The target is Sb8: MPFPTLEQLKQQCRLDEDTTVEDDLLKTYAQAAIKRAENYLNRRLYEEAVPATDPDGLVVSDDVTLAIMLTVGYWYENREAQSIPMGFKALLEPYRYIPL

The starting nanobody, numbered sequentially along its chain: QVQLQESGGGLVQAGGSLRLSCAASGSVSIIFDVDWDRQAPGKQRELVATIGPGGSTNYADSVKGRFTISRDNAKNTVYLQMNSLKPEDTAVYYCNARIWTPDILQGPYWGQGTQVTVSS

Backbone model:
């Protein structure tokens, strides 16, 4: 599953696909959500394959995609929020890298 | 097609400085997240510094206070200023970025790396 598209993010936020006024904001939220997910997972996220030089990476699964989309939708509706949505950690927990 | 090109590596004496550049070509969007990683021979690649689209930065503990990441959005270029270099900083330095094209987030794209060698 690739990272959410801008169209999917607009659907998550209940925005018209033809409206472009908030494209930069949605892109900013998506990248912030991806970085938050990477920090929590302690792993770099990849859309197709993990390169041999970064074996601790993770190919994005449906759970990770959902966590990103929920976070973007949450921040869009709660622009003063300083937190992540409920369930973010639960969706990502099975994929956390625990170093030896 | 998007390509990243690192430059600015080389041989430097301990205590010296280098400035690395990571330039993006073929992009029609501003580079959003850019990371600098490094890999020493026989070691795993490690994150050194990151800069977000709003300019927020984060650094590995081993480089805090010595390295500064910055970006010039007009040039689609990210810099890593490395001061007070130590032999332990010897590695190949890689940049990577995610880029919107324009409705699909792609990446991370990796550069080919630039060698930094710090002699005592």
């Amino acid at each position: 599953m690739p990272f959410p598209t801008l169209e999917q993010l607009k659907q998550q936020c209940r925005l018209d696909e033809d409206t472009t006024v908030e494209d930069d904001l949605l892109k900013t939220y998506a990248q912030a959500a991806i970085k938050r997910a990477e920090n929590y997972l302690n792993r770099r996220l990849y859309e197709e394959a993990v390169p041999a030089t970064d074996p601790d990476g993770l190919v994005v699964s449906d759970d990770v995609t959902l966590a990103i989309m929920l976070t973007v939708g949450y921040w869009y509706e709660n622009r003063e929020a300083q937190s992540i949505p409920m369930g973010f950690k639960a969706l990502l927990e099975p994929y956390r890298y625990i170093p030896l | 097609q998007v390509q990243l090109q690192e430059s600015g590596g080389g041989l430097v004496q301990a205590g010296g400085s280098l400035r690395l550049s990571c330039a993006a070509s073929g992009s029609v969007s501003i580079i959003f997240d850019v990371d600098w990683d490094r890999q020493a021979p026989g070691k795993q690649r490690e994150l050194v510094a990151t800069i977000g689209p709003g300019g927020s930065t984060n650094y590995a503990d081993s480089v805090k206070g010595r390295f500064t990441i910055s970006r010039d959005n007009a040039k689609n270029t990210v810099y890593l200023q490395m001061n007070s270099l130590k032999p332990e900083d010897t590695a190949v330095y890689y940049c990577n970025a995610r880029i919107w094209t324009p409705d699909i987030l792609q990446g991370p794209y990796w550069g080919q790396g630039t060698q930094v060698t710090v002699s005592s």

The structures here are modeled rather than measured, so read every effect on binding as a prediction.

The first mutant is I99F+T101S+Q106R+P108Y, all in CDR3. Binder I99 and T101 have no steady target contact, Q106 grazes target E47, and P108 rests on target Y46. This mutant is predicted to bind better than the starting nanobody and becomes the incumbent, the design that further mutations build on. R106 forms a salt bridge with E47, while Y108 lies against target E38, R44 and Y46 and hydrogen-bonds to E38. A complementary charge and a broad ring probably explain the gain, though neither is tested alone.

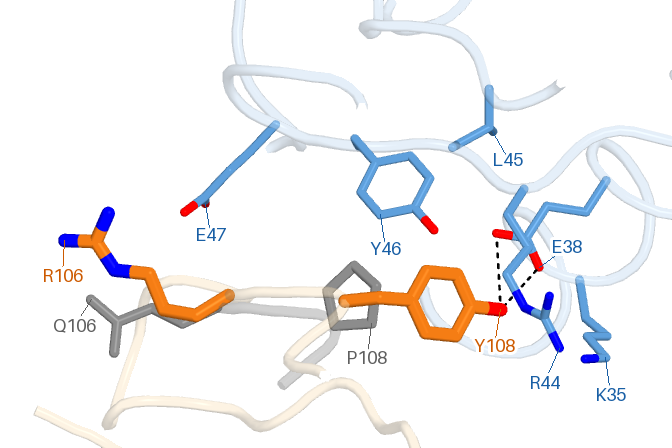
P108Y and Q106R near target E38, R44, Y46 and E47, with old side chains gray, new ones orange and target residues blue. Dashes in these pictures mark polar contacts in a single prediction; the text goes by what most predictions agree on, which may be fewer bonds.

Next is F32T+P102G+L105F. In CDR1, F32 leans on target Q31; in CDR3, the P102 backbone hydrogen-bonds to target K27, and L105 touches target F3 and Q31. The mutant outperforms the incumbent in silico, and all three mutations stay. T32 and G102 preserve the old contacts, while F105 sits against target F3 and I34. An aromatic ring plausibly suits that hydrophobic patch, but the credit may be shared.

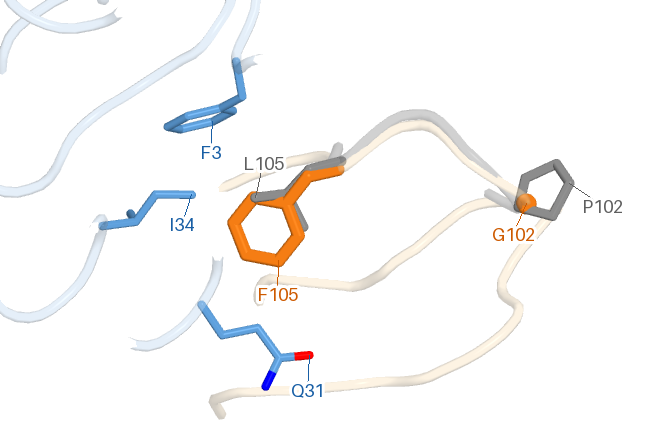
L105F and P102G with target F3, Q31 and I34.

D35E+R98Y+W100H+F105T changes CDR1's D35, salt-bridged to target R44, and CDR3's R98, salt-bridged to target E38. It also replaces W100, which covers target K27, A30 and Q31, and F105 on the hydrophobic patch. It is predicted to bind far worse. No reliable binding pose emerges, so there are no new contacts to read; disturbing two salt bridges and two large rings together may simply be too much.

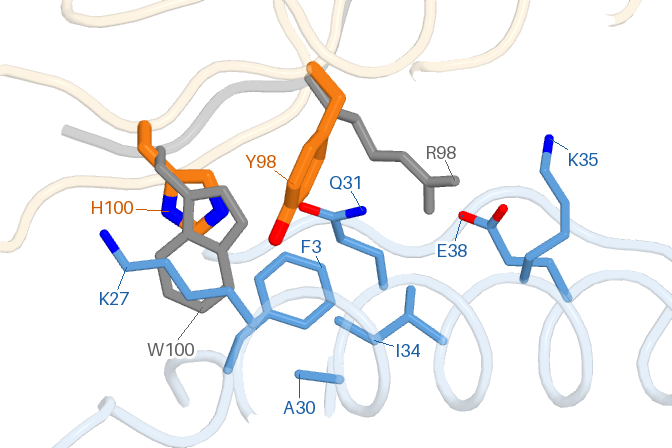
R98Y and W100H laid onto the incumbent's pose, near target K27, Q31, K35 and E38.

G102Y+F105M+R106L alters the binder residues that meet target K27, the F3/I34 patch and E47, respectively. It underperforms in silico and is dropped. Y102 keeps the backbone hydrogen bond and M105 still covers the patch, but L106 only brushes E47, and binder G107 loses its backbone bond to that residue. The weakened hold on E47 is the likeliest cause.

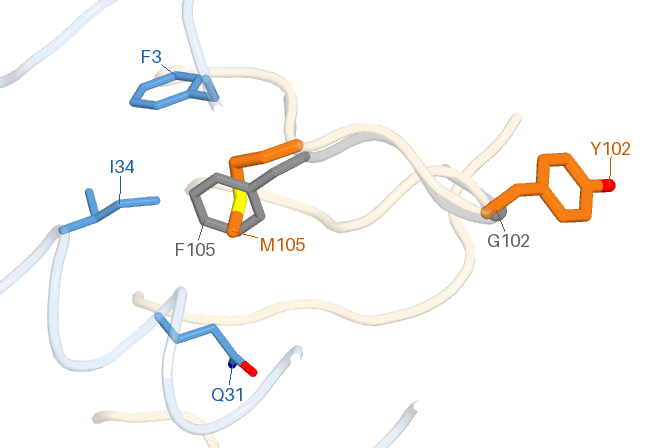
F105M and G102Y with target F3, Q31 and I34.

N96T+D103Y+G107L also lies within CDR3. N96 grazes target R44, D103 rests on target L6 and pairs with its backbone, and G107 pairs with the backbone of target E47. Predicted binding is far worse. Y103 retains the L6 contacts and adds target E7, but T96 has no steady partner, and L107 leans on target Y46 instead of bonding to E47. Hydrogen bonds from binder W100 and G102 also vanish, suggesting that the added bulk shifts the loop.

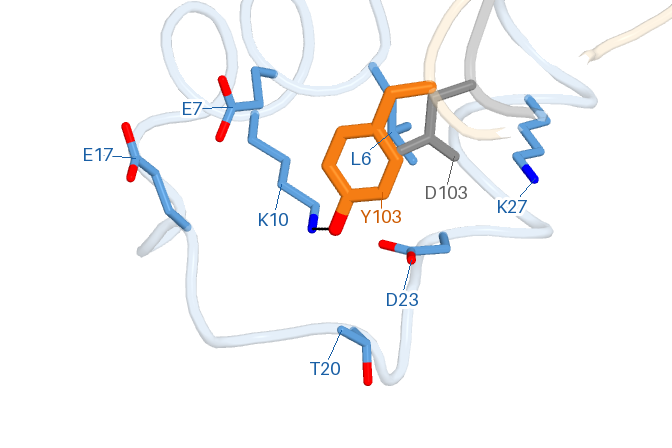
D103Y with target L6, E7, D23 and K27.

F105T+R106L+G107S replaces the binder's ring on target F3 and I34, along with both residues bonded to target E47. It underperforms badly in silico, and the complex cannot be modeled with confidence. L106 appeared earlier in a milder loss, so the small, polar T105 or the loss of glycine at 107 probably adds to the damage.

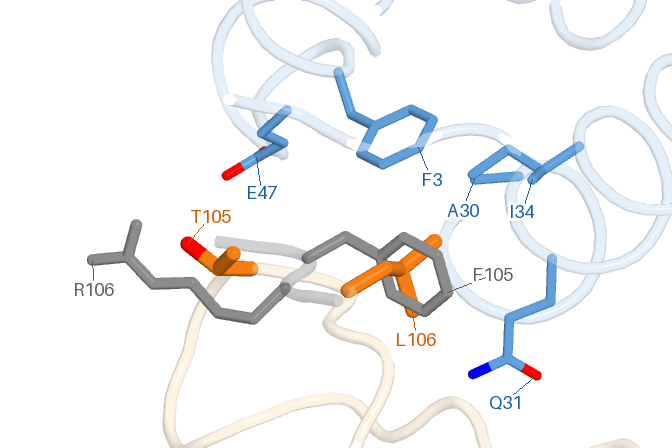
R106L and F105T with target F3, I34 and E47.

R98F is a single mutation of the binder arginine that pairs with target E38 while sitting close to the like charge of target K35. The mutant is predicted to bind far worse and has no dependable pose. Phenylalanine cannot hydrogen-bond to E38, and a rigid ring probably fits poorly among these charged residues, which would agree with the earlier mutant containing R98Y.

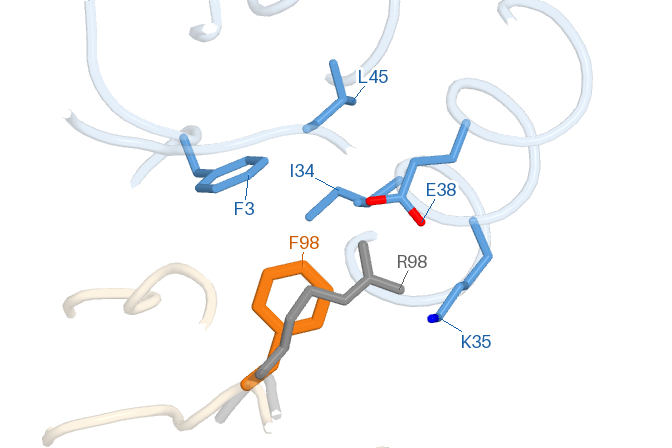
R98F with target F3, I34, K35, E38 and L45.

R98Q changes the same arginine between target E38 and K35. This mutant outperforms the incumbent in silico and takes its place. Q98 hydrogen-bonds to E38, and binder D103 gains a salt bridge to target K27, although binder Y108 gives up its own E38 bond. The likely lesson is that this position needs a flexible polar partner for E38, and that a neutral one avoids repulsion from K35.

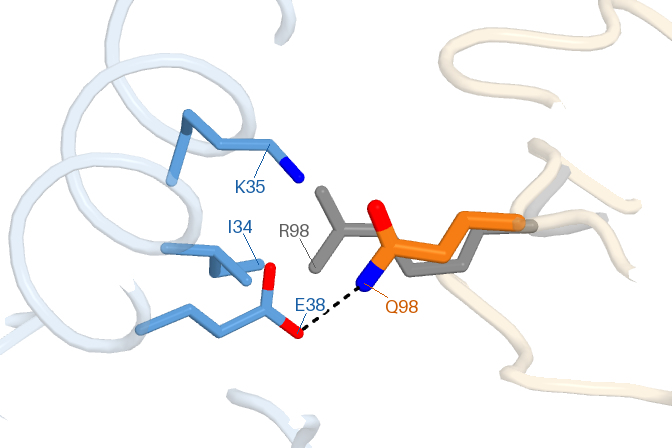
R98Q with target I34, K35 and E38.

In W100L+D103G+Y108A, the outgoing W100 lies on target K27 and A30 and hydrogen-bonds to Q31. Binder D103 holds target L6 and K27, and Y108 engages target K35, R44, L45 and Y46. The mutant underperforms by a wide margin in silico. Its placement is uncertain, but all three side chains shrink, which presumably strips away much of the contact surface.

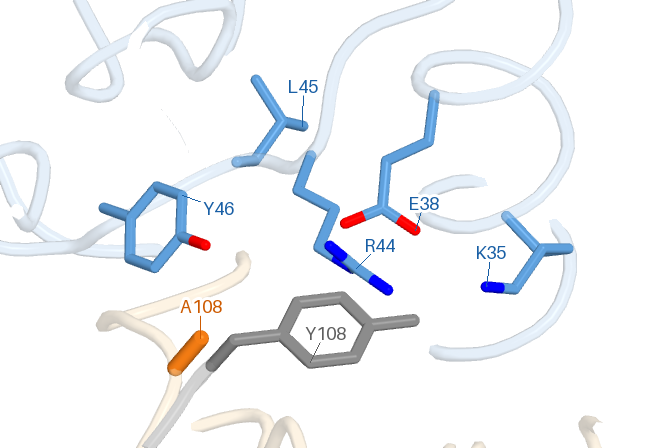
Y108A laid onto the incumbent's pose, near target K35, E38, R44, L45 and Y46.

W100M+D103I+R106N+Y109K again changes W100 and D103 around target K27, plus R106, salt-bridged to target E47, and Y109, which only skims E47. It is predicted to bind far worse, with no trustworthy pose. Removing the indole and the charged partners of K27 and E47 could each contribute.

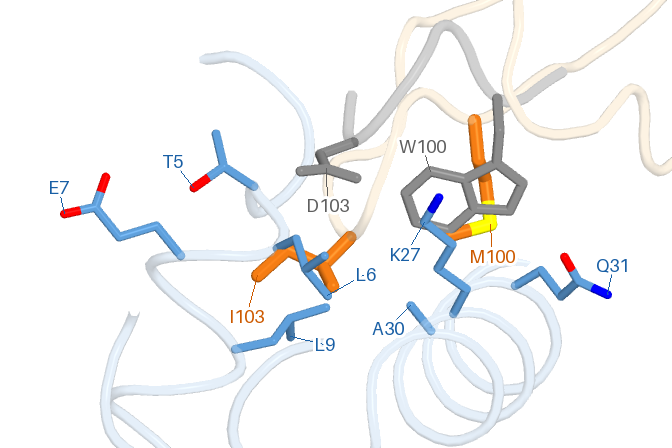
D103I and W100M laid onto the incumbent's pose, near target L6, K27, A30 and Q31.

D33N+G107L+Y108F+Y109I involves CDR1's D33, salt-bridged to target K35, and Y108, hydrogen-bonded to the same lysine. The G107 backbone bonds to target E47, which Y109 grazes. In silico, the mutant underperforms heavily. No pose is reliable enough to explain why, though losing both the carboxylate and the hydroxyl near K35 may matter, as may a bulky residue at 107.

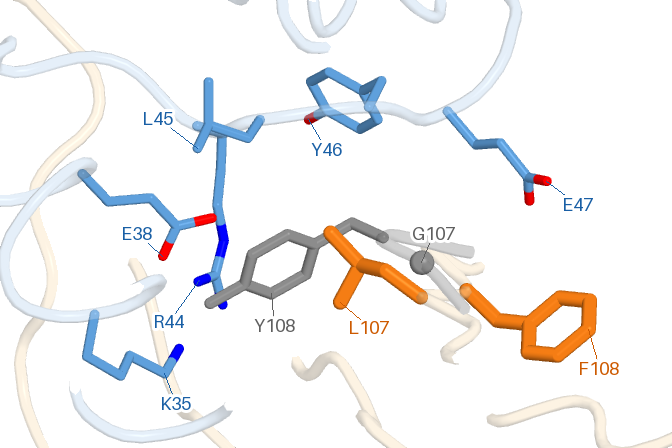
Y108F and G107L with target K35, R44, Y46 and E47.

I31L+G54D+I104K+Y109H spans all three CDRs. Binder I31, G54 and I104 make no steady target contact, and Y109 lightly touches target E47. The mutant is predicted to bind better and becomes the incumbent. The new residues contact the target no more than the old ones, and binder G107 even loses its hydrogen bond to E47, so the contacts do not explain this gain.

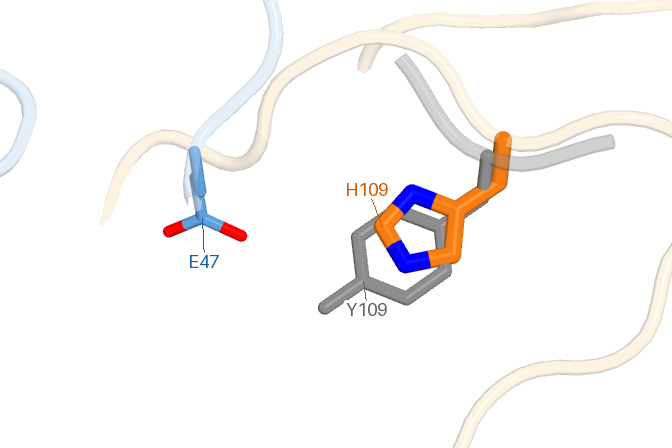
Y109H with target E47.

G102N+G107D+Y108R replaces G102, backbone-bonded to target K27; G107, now only brushing target F3, L45 and E47; and the tyrosine on target R44 and Y46. It is predicted to bind far worse. N102 keeps its bond and R108 gains a salt bridge to target E38, but binder Q98 loses its E38 bond. R108 also sits near positive R44, and D107 near negative E47, so repulsion may outweigh the new contacts.

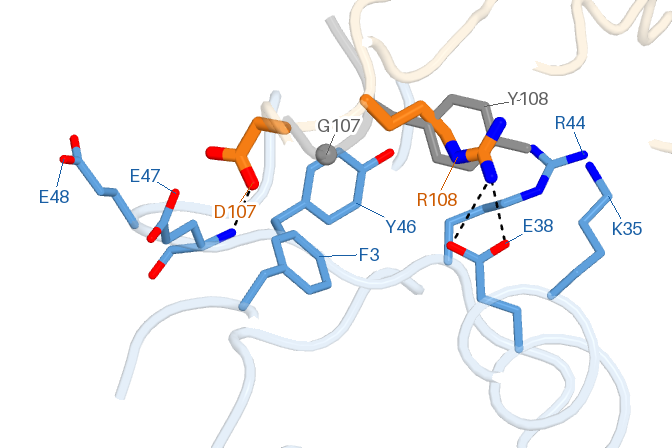
Y108R and G107D with target E38, R44, Y46 and E47.

With T32S+D35G+N96W+F105Y, the outgoing T32 grazes target Q31, D35 and N96 both bond to target R44, and F105 covers target F3 and I34. The mutant strongly underperforms in silico. S32 gains a hydrogen bond to Q31 and Y105 stays on the patch, but G35 loses contact and W96 hardly reaches R44. Losing two of that arginine's polar partners is a plausible cause, along with the broken bond from binder Q98 to target E38.

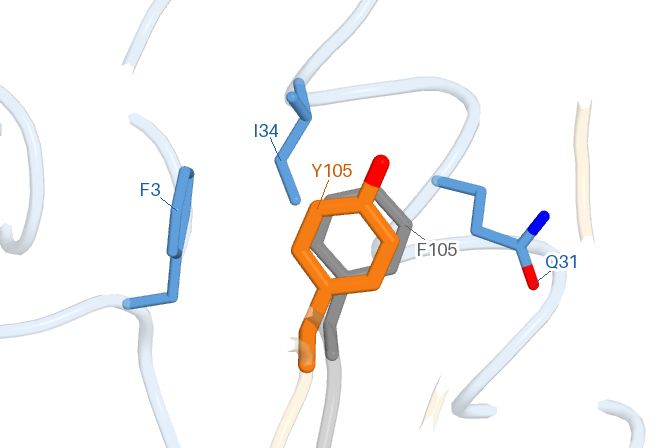
F105Y with target F3, Q31 and I34.

D35H+R106T+G107M+Y108K swaps the binder's salt-bridge partners for target R44 and E47, the lightly touching G107, and the tyrosine on target R44 and Y46. Binding is predicted to be far worse, and no convincing pose appears. The missing charge pairs probably hurt, and a lysine at 108 could be repelled by R44.

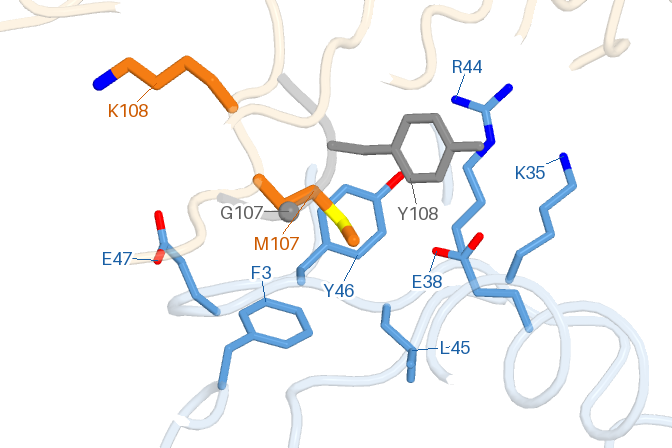
G107M and Y108K with target K35, E38, R44, Y46 and E47.

N96E+W100T+R106E changes the binder residues bonded to target R44, Q31 and E47, respectively. It underperforms severely in silico. Without a reliable pose the reason is a guess, but threonine cannot cover the surface that tryptophan does, and E106 would face a like charge in E47.

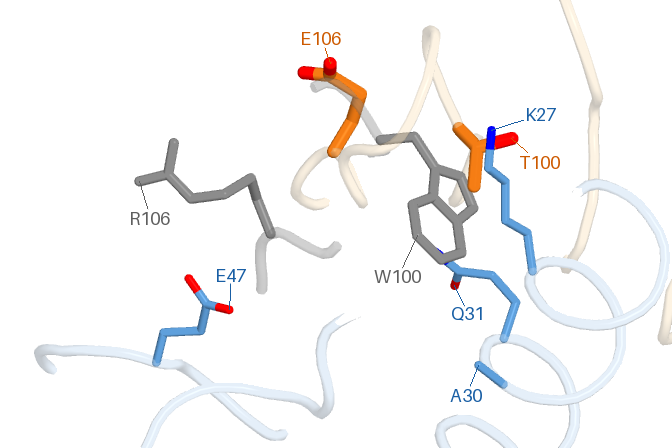
W100T and R106E with target K27, A30, Q31 and E47.

The best design overall carries I31L+F32T+G54D+R98Q+I99F+T101S+P102G+I104K+L105F+Q106R+P108Y+Y109H. It is predicted to bind far better than the starting nanobody, and its interface is modeled with confidence.

Its sequence: QVQLQESGGGLVQAGGSLRLSCAASGSVSILTDVDWDRQAPGKQRELVATIGPDGSTNYADSVKGRFTISRDNAKNTVYLQMNSLKPEDTAVYYCNAQFWSGDKFRGYHWGQGTQVTVSS

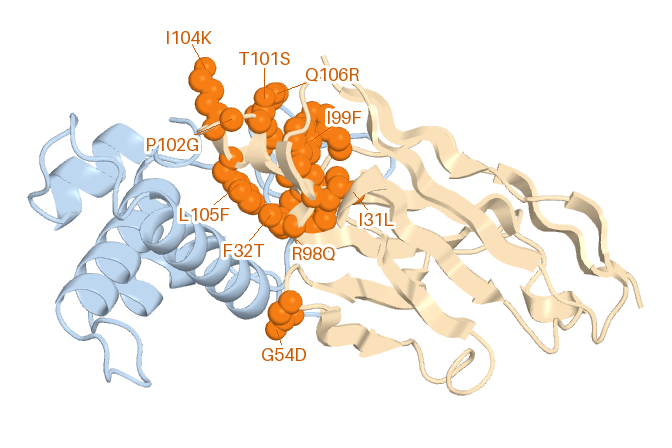
The whole final complex, with the target pale blue, the binder pale orange and side chains that differ from the start as orange spheres.

Against Sb8, the predictions favor a CDR3 with three aromatic anchors: W100 on target K27, A30 and Q31; F105 on target F3 and I34; and Y108 on target R44 and Y46, with a hydrogen bond to K35. Around them, they favor matched charges: binder R106 for target E47, D33 for target K35, D103 for target K27, and D35 and framework D37, helped by neutral N96, for target R44. Framework R45 and W110 extend the interface toward target T53, D54 and Y46.

The cleanest evidence is at binder position 98, where glutamine is predicted to bind better than arginine, and phenylalanine far worse. The other preferences rest on combined mutations or modeled contacts and are less certain. With that caveat, the predictions favor keeping glycine at binder 107, and they disfavor shrinking the aromatic anchors, putting a ring at 98, removing the partners of target R44 and E47, or adding like charges beside those two residues.